A nanobody against a Fic family protein

The starting design is a nanobody modelled against a Fic family protein from Bacteroidales, lying across a mostly helical surface with all three CDR loops and part of its framework.

Target sequence: MLIQKMEDSYMTMRDMADVCDIKDLKYFRESYIIPPLEDELIERLYSNQPKHPKQKYRLTEAAKEWLTGKN

Starting nanobody: DVQLQESGGGSVQAGGSLTLSCTASGLTSSTYVMGWYRQAPGKERELIATILSRGVPYYKDSVQGRFIITRDNTGDNTKSTVTLQMNRLKPEDTAVYYCNTFNFRTGEATWGQGTRVTVSS

Numbering runs sequentially along each chain, with no antibody scheme. The binder's Val33, Tyr37, Leu47, Thr50, Phe102 and Phe104 surround target Trp66, while its Ser53, Arg54 and Arg105 meet an acidic stretch of the target, Glu38 to Glu40. All structures and binding effects here are computed, not measured. Each mutant is made from the parent, the best nanobody so far, and its substitutions are dropped unless it becomes the new parent.

The first mutant changes serine 53 to tyrosine, tyrosine 59 to methionine, phenylalanine 104 to isoleucine and arginine 105 to tyrosine, at contacts with target Asp39, Met1, Trp66 and Glu40 respectively. Is it worse at binding than the parent? Yes, it is predicted to be far worse. No reliable pose emerges, and the blame cannot be divided among the substitutions.

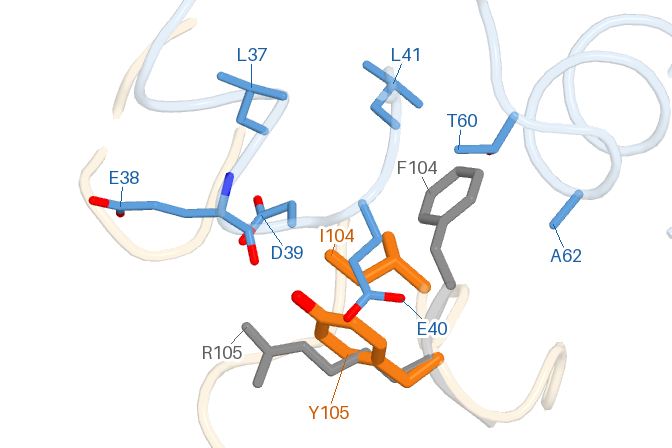
Phenylalanine 104 to isoleucine and arginine 105 to tyrosine are overlaid on the parent's pose, with old side chains gray, new ones orange and target residues, including Glu40 and Leu41, blue. These views use one predicted model apiece and draw its polar contacts as dashes; the text follows the consensus of the predictions, so the two can differ.

Binder Arg105 forms a salt bridge with target Glu40 and a hydrogen bond to the Glu38 backbone. Does changing arginine 105 to glycine strengthen binding? No, predicted binding weakens greatly. The nanobody has no dependable placement, suggesting that a long, positive side chain helps anchor it at the acidic stretch.

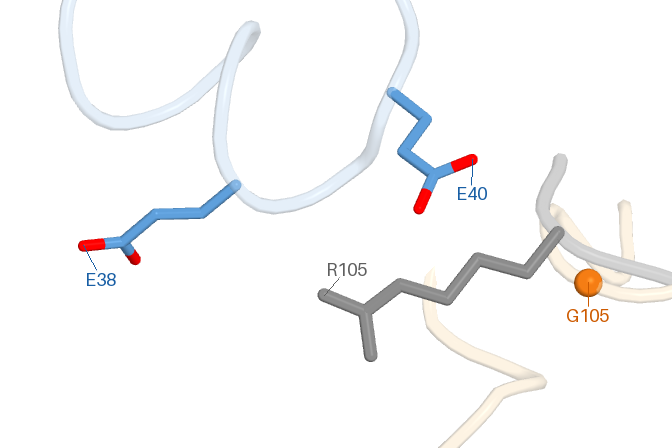
Arginine 105 to glycine is overlaid on the parent's pose beside target Glu38 and Glu40.

Binder Ala109, in CDR3, rests against target Asn71. Is alanine 109 to glycine an upgrade? Yes, a predicted upgrade, and this mutant becomes the parent. Gly109 has no lasting contact, and binder Phe102 also leaves target Asn71. These lost contacts do not explain the gain.

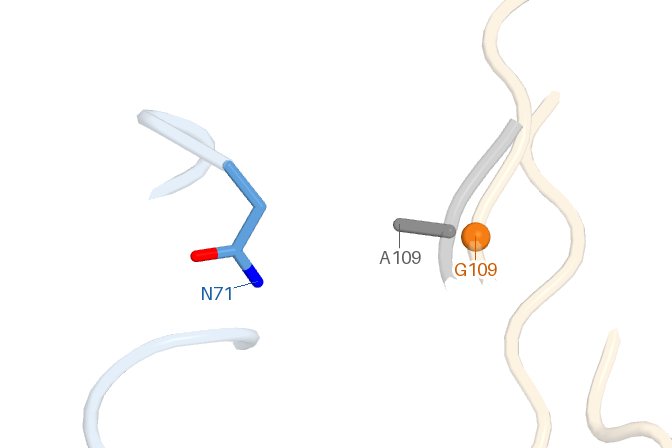
Alanine 109 to glycine appears beside target Asn71.

What is expected from leucine 52 to isoleucine, serine 53 to alanine, tyrosine 59 to lysine and phenylalanine 104 to tyrosine, which alter contacts with target Pro35, Asp39, Met1 and Trp66 respectively? Probably much diminished binding. The pose is uncertain. Reshaping nonpolar contacts in CDR2 and CDR3 together may be too disruptive.

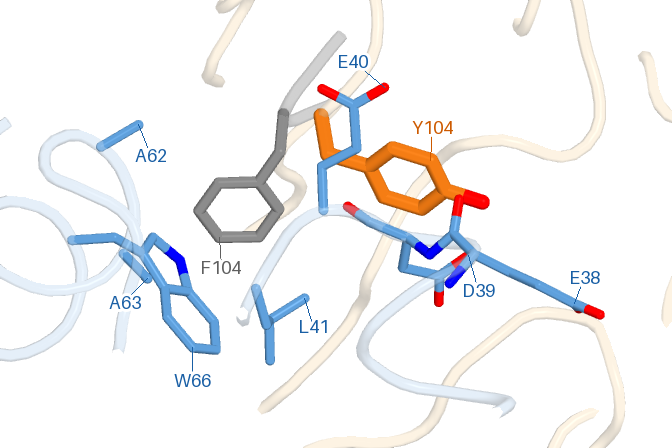
Phenylalanine 104 to tyrosine is overlaid on the parent's pose near target Leu41, Ala62 and Trp66.

The next mutant combines serine 30 to arginine, threonine 31 to histidine and tyrosine 32 to proline in CDR1 with glycine 109 to serine. Of the old residues, only Thr31 even grazes the target, at Asp39. Does it bind worse? Yes, far worse by prediction. Pro32 meets target Asp39 and Ser109 meets target Asn71, but binder Phe104 parts from target Trp66 and binder Arg105 loses its hydrogen bond. An altered CDR1 may unsettle the neighboring CDR3.

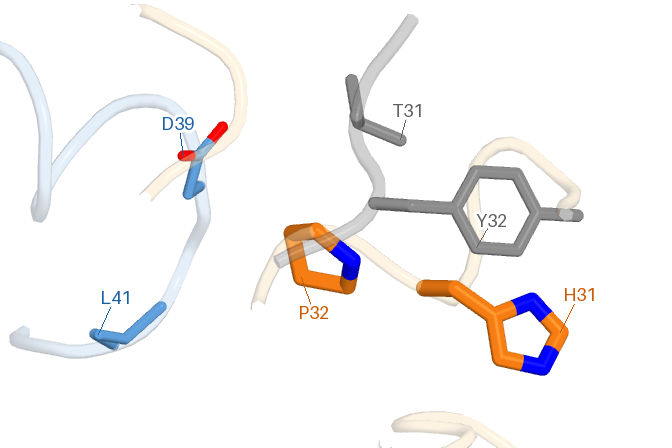
Tyrosine 32 to proline and threonine 31 to histidine appear with target Asp39 and Leu41.

Binder Leu52 covers target Pro35 and Pro36, binder Tyr58 and Tyr59 hold the target's N-terminus, and binder Phe104 meets target Trp66. Do leucine 52 to phenylalanine, tyrosine 58 to serine, tyrosine 59 to arginine and phenylalanine 104 to methionine bring stronger binding? No, computed binding weakens. Phe52 and Met104 keep their predecessors' partners, but Ser58 and Arg59 only brush target Met1. The loosened hold on the N-terminus is a plausible cause.

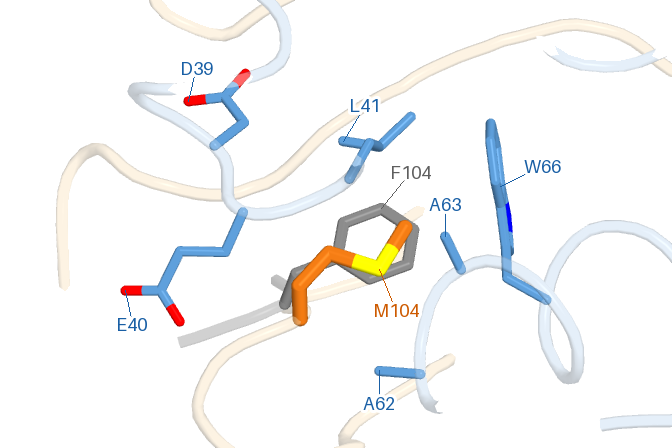
Phenylalanine 104 to methionine is shown among target Leu41, Ala62, Ala63 and Trp66.

In CDR2, Thr50 skims target Trp66, Leu52 and Val56 lie on target Pro35, and Ser53 hydrogen-bonds to target Asp39. Is combining threonine 50 to glutamine, leucine 52 to serine, serine 53 to aspartate and valine 56 to phenylalanine an upgrade? No, a steep predicted downgrade, with no trustworthy pose. Lost nonpolar packing and a negative charge beside target Asp39 could both contribute.

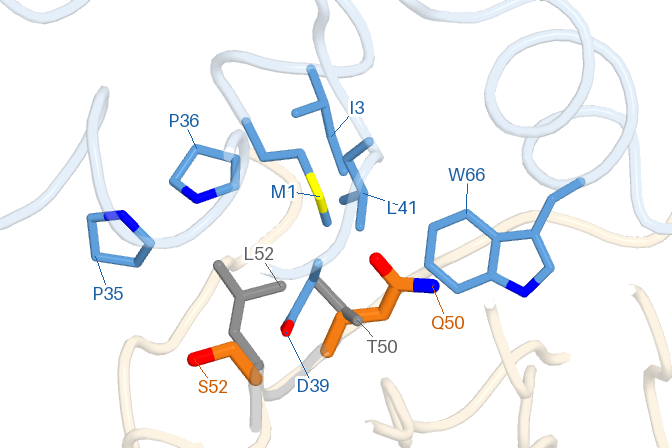
Leucine 52 to serine and threonine 50 to glutamine are overlaid on the parent's pose near target Pro35, Pro36 and Trp66.

Binder Ser53 and Arg54 engage target Asp39 and Glu38, while binder Phe102 and Phe104 press on target Trp66. What should follow from serine 53 to asparagine, arginine 54 to asparagine, phenylalanine 102 to tyrosine and phenylalanine 104 to leucine? Greatly diminished binding is expected. The complex cannot be placed with confidence, perhaps because a salt bridge disappears just as both aromatic contacts change.

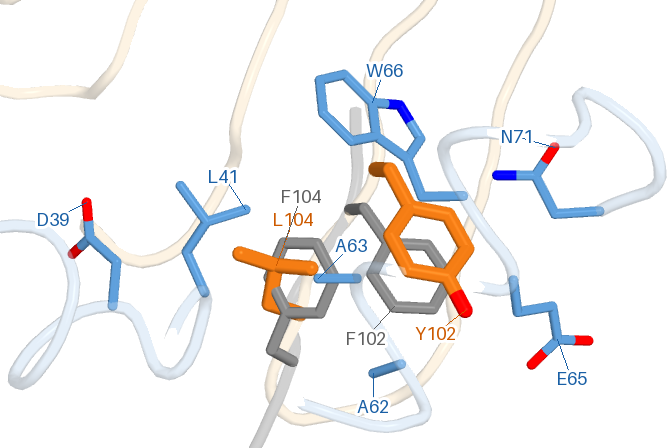
Phenylalanine 104 to leucine and phenylalanine 102 to tyrosine appear with target Ala62, Trp66 and Asn71.

Another mutant carries threonine 31 to histidine and valine 33 to leucine beside target Asp39, valine 56 to isoleucine at target Pro35, and phenylalanine 104 to leucine at target Trp66. Is it a poorer binder? Yes, it is predicted to be poorer. Leu33 adds target Leu41 and Ile56 adds target Ser31, but Leu104 no longer reaches target Ala63. Extra packing elsewhere may not repay the loss of the ring.

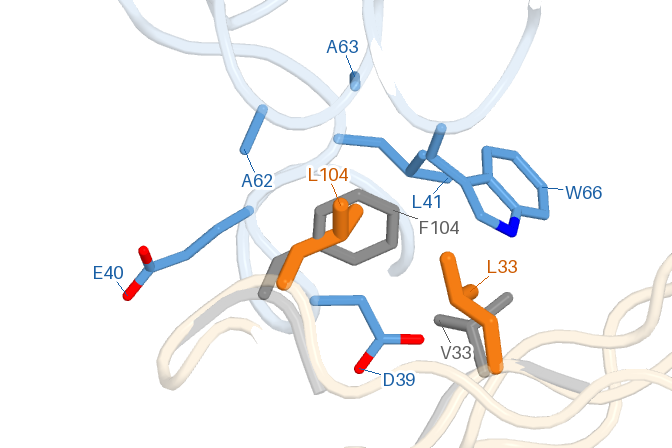
Phenylalanine 104 to leucine and valine 33 to leucine appear with target Leu41, Ala63 and Trp66.

Binder Thr31, Val33 and Ser53 cluster around target Asp39, while binder Gly109 has no regular partner. Do threonine 31 to lysine, valine 33 to alanine, serine 53 to asparagine and glycine 109 to serine strengthen binding? Yes, stronger binding is predicted, and all four pass into the new parent. Lys31 forms a salt bridge with target Asp39 and a hydrogen bond to the Glu38 backbone. Ala33 stays on target Trp66, Ser109 touches target Asn71, and Asn53 gives up the serine's hydrogen bonds. The added charge pairing may outweigh that loss, though no substitution is tested alone.

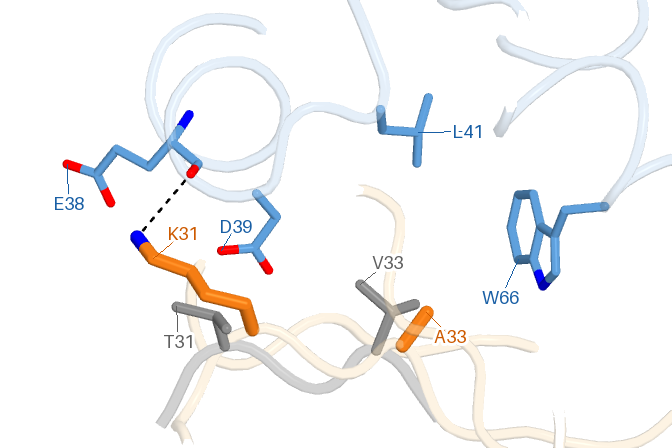
Valine 33 to alanine and threonine 31 to lysine appear with target Glu38, Asp39 and Trp66.

Binder Phe102 now lies against target Ala62, Trp66 and Asn71. Is phenylalanine 102 to serine an upgrade? No, it is computed to be a severe downgrade. No convincing pose remains, probably because a small polar side chain cannot cover the nonpolar surface that the ring shields.

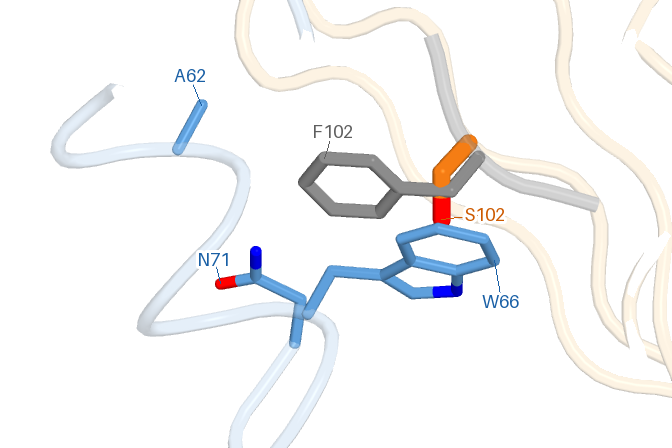
Phenylalanine 102 to serine is shown with target Ala62, Trp66 and Asn71.

Binder Thr50 touches target Trp66, whereas binder Asn103 makes no consistent contact. What is the expected outcome of threonine 50 to serine with asparagine 103 to arginine? Probably improved binding, so this mutant becomes the parent. Ser50 still meets the tryptophan, and Arg103 finds no stable partner. Binder Tyr37 trades a hydrogen bond to target Trp66 for packing against it and a bond to target Asn71. The smaller serine may let the framework settle, or the arginine may favor the acidic surface from a distance.

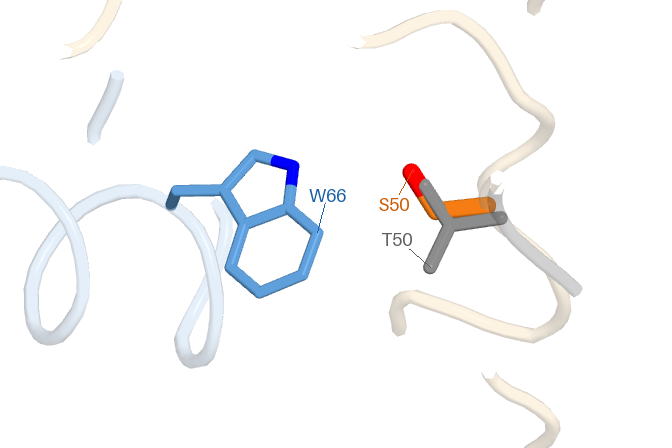
Threonine 50 to serine appears beside target Trp66.

Binder Phe104 sits between two target segments, Asp39 to Leu41 and the helix bearing Ala62, Ala63 and Trp66. Is the phenylalanine 104 to isoleucine mutant worse at binding? Yes, much worse in the prediction, with no reliable pose. Being hydrophobic is apparently insufficient, as a shorter, branched side chain may fail to span this gap.

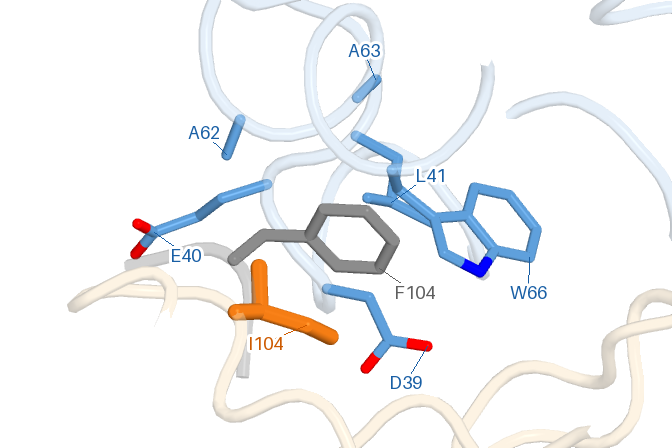
Phenylalanine 104 to isoleucine is shown among target Leu41, Ala62, Ala63 and Trp66.

Binder Ser50 abuts target Trp66, and binder Leu52 nestles among target Pro35, Pro36, Asp39 and Leu41. Do serine 50 to arginine and leucine 52 to phenylalanine bring stronger binding? No, modelled binding weakens sharply and the pose becomes doubtful. Since Phe52 fits in an earlier mutant, crowding by the arginine is the likelier cause, though unproven.

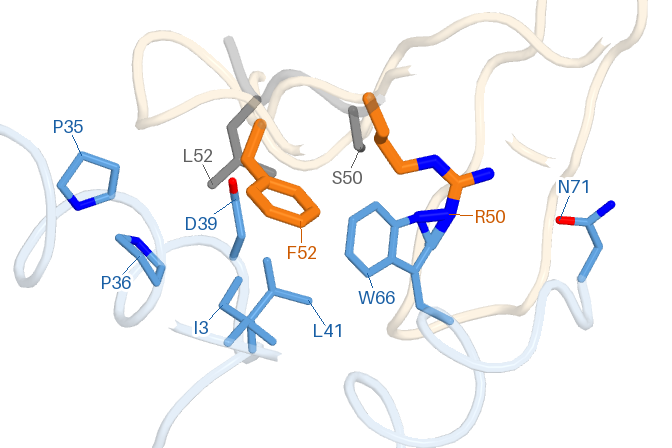
Leucine 52 to phenylalanine and serine 50 to arginine appear with target Pro35, Pro36 and Trp66.

Binder Leu52 lies on the target's two prolines, Gly55 skims target Ser31 and Pro35, Tyr58 touches target Ile3, and Phe104 reaches target Trp66. Is combining leucine 52 to isoleucine, glycine 55 to phenylalanine, tyrosine 58 to proline and phenylalanine 104 to alanine an upgrade? No, a large predicted downgrade. The nanobody shifts, taking Ile52 to target Trp66 and Phe55 to a patch including target Phe28 and Tyr32. Binder Tyr37, Leu47 and Ala104 lose contacts with the tryptophan, which the new packing apparently cannot replace.

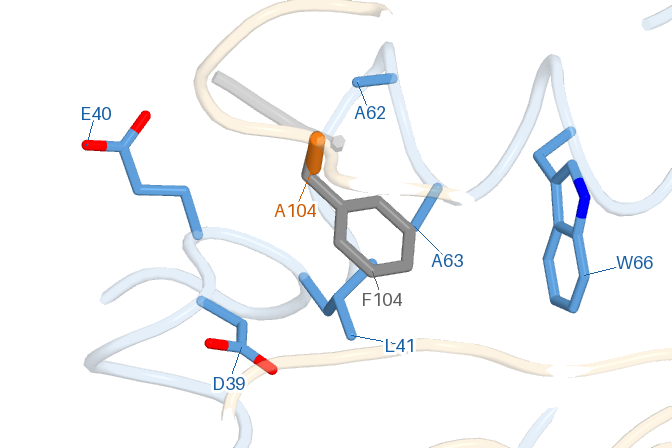
Phenylalanine 104 to alanine is shown with target Glu40, Leu41 and Trp66.

Binder Arg105 still pairs with target Glu40. What is expected of arginine 105 to leucine? Probably far weaker binding, and no clear pose emerges. Together with the glycine result, this suggests that nonpolar bulk cannot stand in for reach and positive charge.

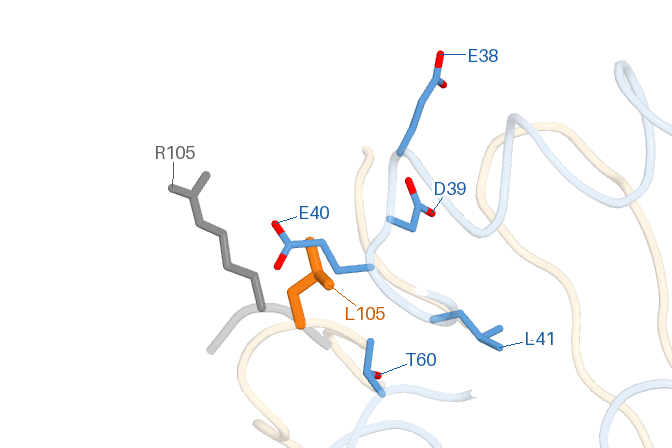
Arginine 105 to leucine is overlaid on the parent's pose near target Glu38 and Glu40.

Binder Gly55 makes only glancing contact with target Ser31 and Pro35. Does the glycine 55 to isoleucine mutant bind worse? Yes, it is computed to be far worse. Ile55 reaches target Pro36, but binder Leu52 loses both prolines. The added bulk probably pushes CDR2 away or distorts a turn that suits glycine.

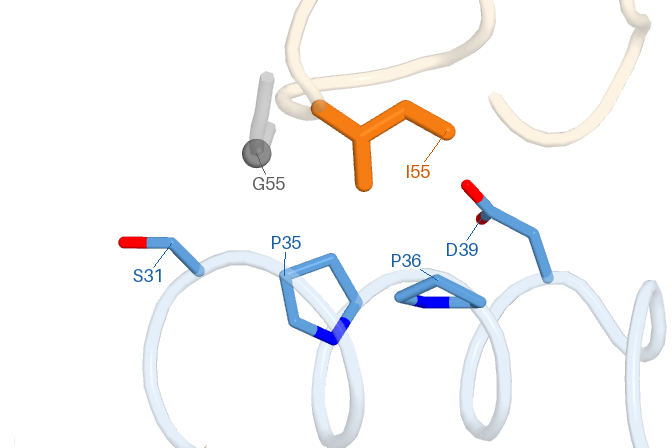
Glycine 55 to isoleucine appears with target Ser31, Pro35 and Pro36.

At the salt bridge to target Glu40, does arginine 105 to lysine bring stronger binding? No, predicted binding roughly matches the parent's, and the arginine stays. Lys105 lies against the glutamate without a defined salt bridge, so a long, positive side chain seems to matter more than that exact pairing.

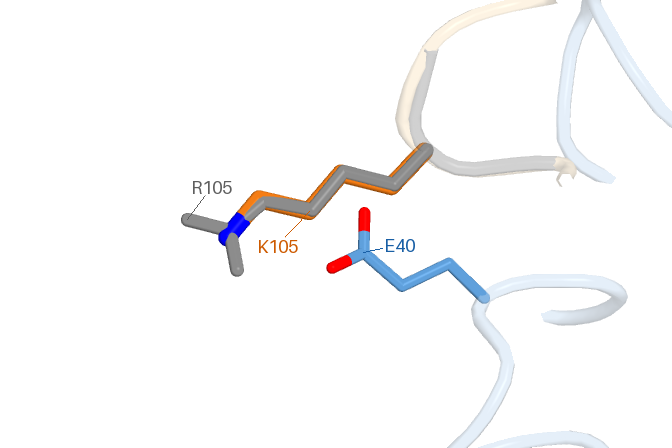
Arginine 105 to lysine appears beside target Glu40.

Binder Ser109 lightly touches target Asn71. Is serine 109 to asparagine an upgrade? No, a predicted downgrade. Asn109 packs against that residue and hydrogen-bonds to its backbone, but binder Tyr37 and Asn100 lose their own bonds to it. The larger side chain may be competing with more useful partners.

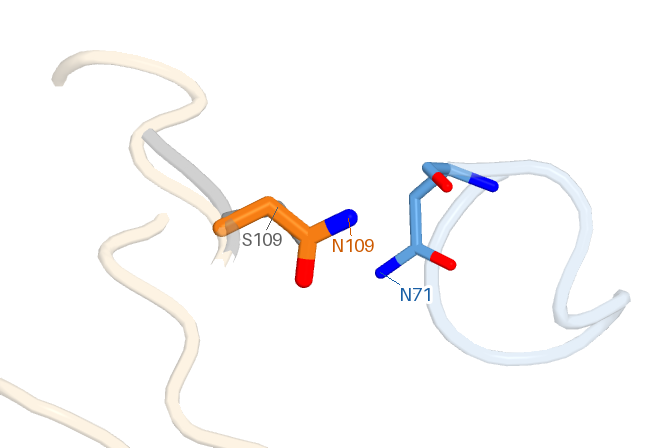
Serine 109 to asparagine appears beside target Asn71.

The best design overall is the standing parent, predicted to bind far better than the start and modelled with a confident interface. It carries threonine 31 to lysine, valine 33 to alanine, threonine 50 to serine, serine 53 to asparagine, asparagine 103 to arginine and, by way of glycine, alanine 109 to serine.

Final nanobody: DVQLQESGGGSVQAGGSLTLSCTASGLTSSKYAMGWYRQAPGKERELIASILNRGVPYYKDSVQGRFIITRDNTGDNTKSTVTLQMNRLKPEDTAVYYCNTFRFRTGESTWGQGTRVTVSS

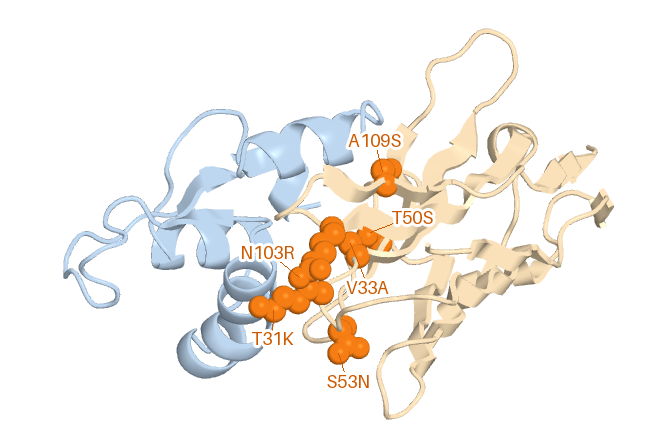
The whole final complex shows the target in pale blue and the binder in pale orange, with side chains that differ from the start as orange spheres.

What does this target want from a binder? The predictions favor aromatic cover around target Trp66 and Ala62. Binder Phe102 and Phe104 carry this part of the interface, with framework Tyr37 and Leu47 alongside and a small residue at position 50. They also favor positive side chains facing the target's acidic stretch: arginine or lysine at binder position 105 and, on less direct evidence, Lys31 and Arg54. In CDR2, the favored arrangement keeps Leu52 on the target's prolines, glycine at 55 and Tyr58 against target Ile3, while in CDR3 position 109 does best when small.

The predictions argue against swapping either CDR3 phenylalanine for a smaller residue, removing the charge at 105, or adding bulk at 55, 109 and probably 50. They also give little reward for a new contact that displaces an established one.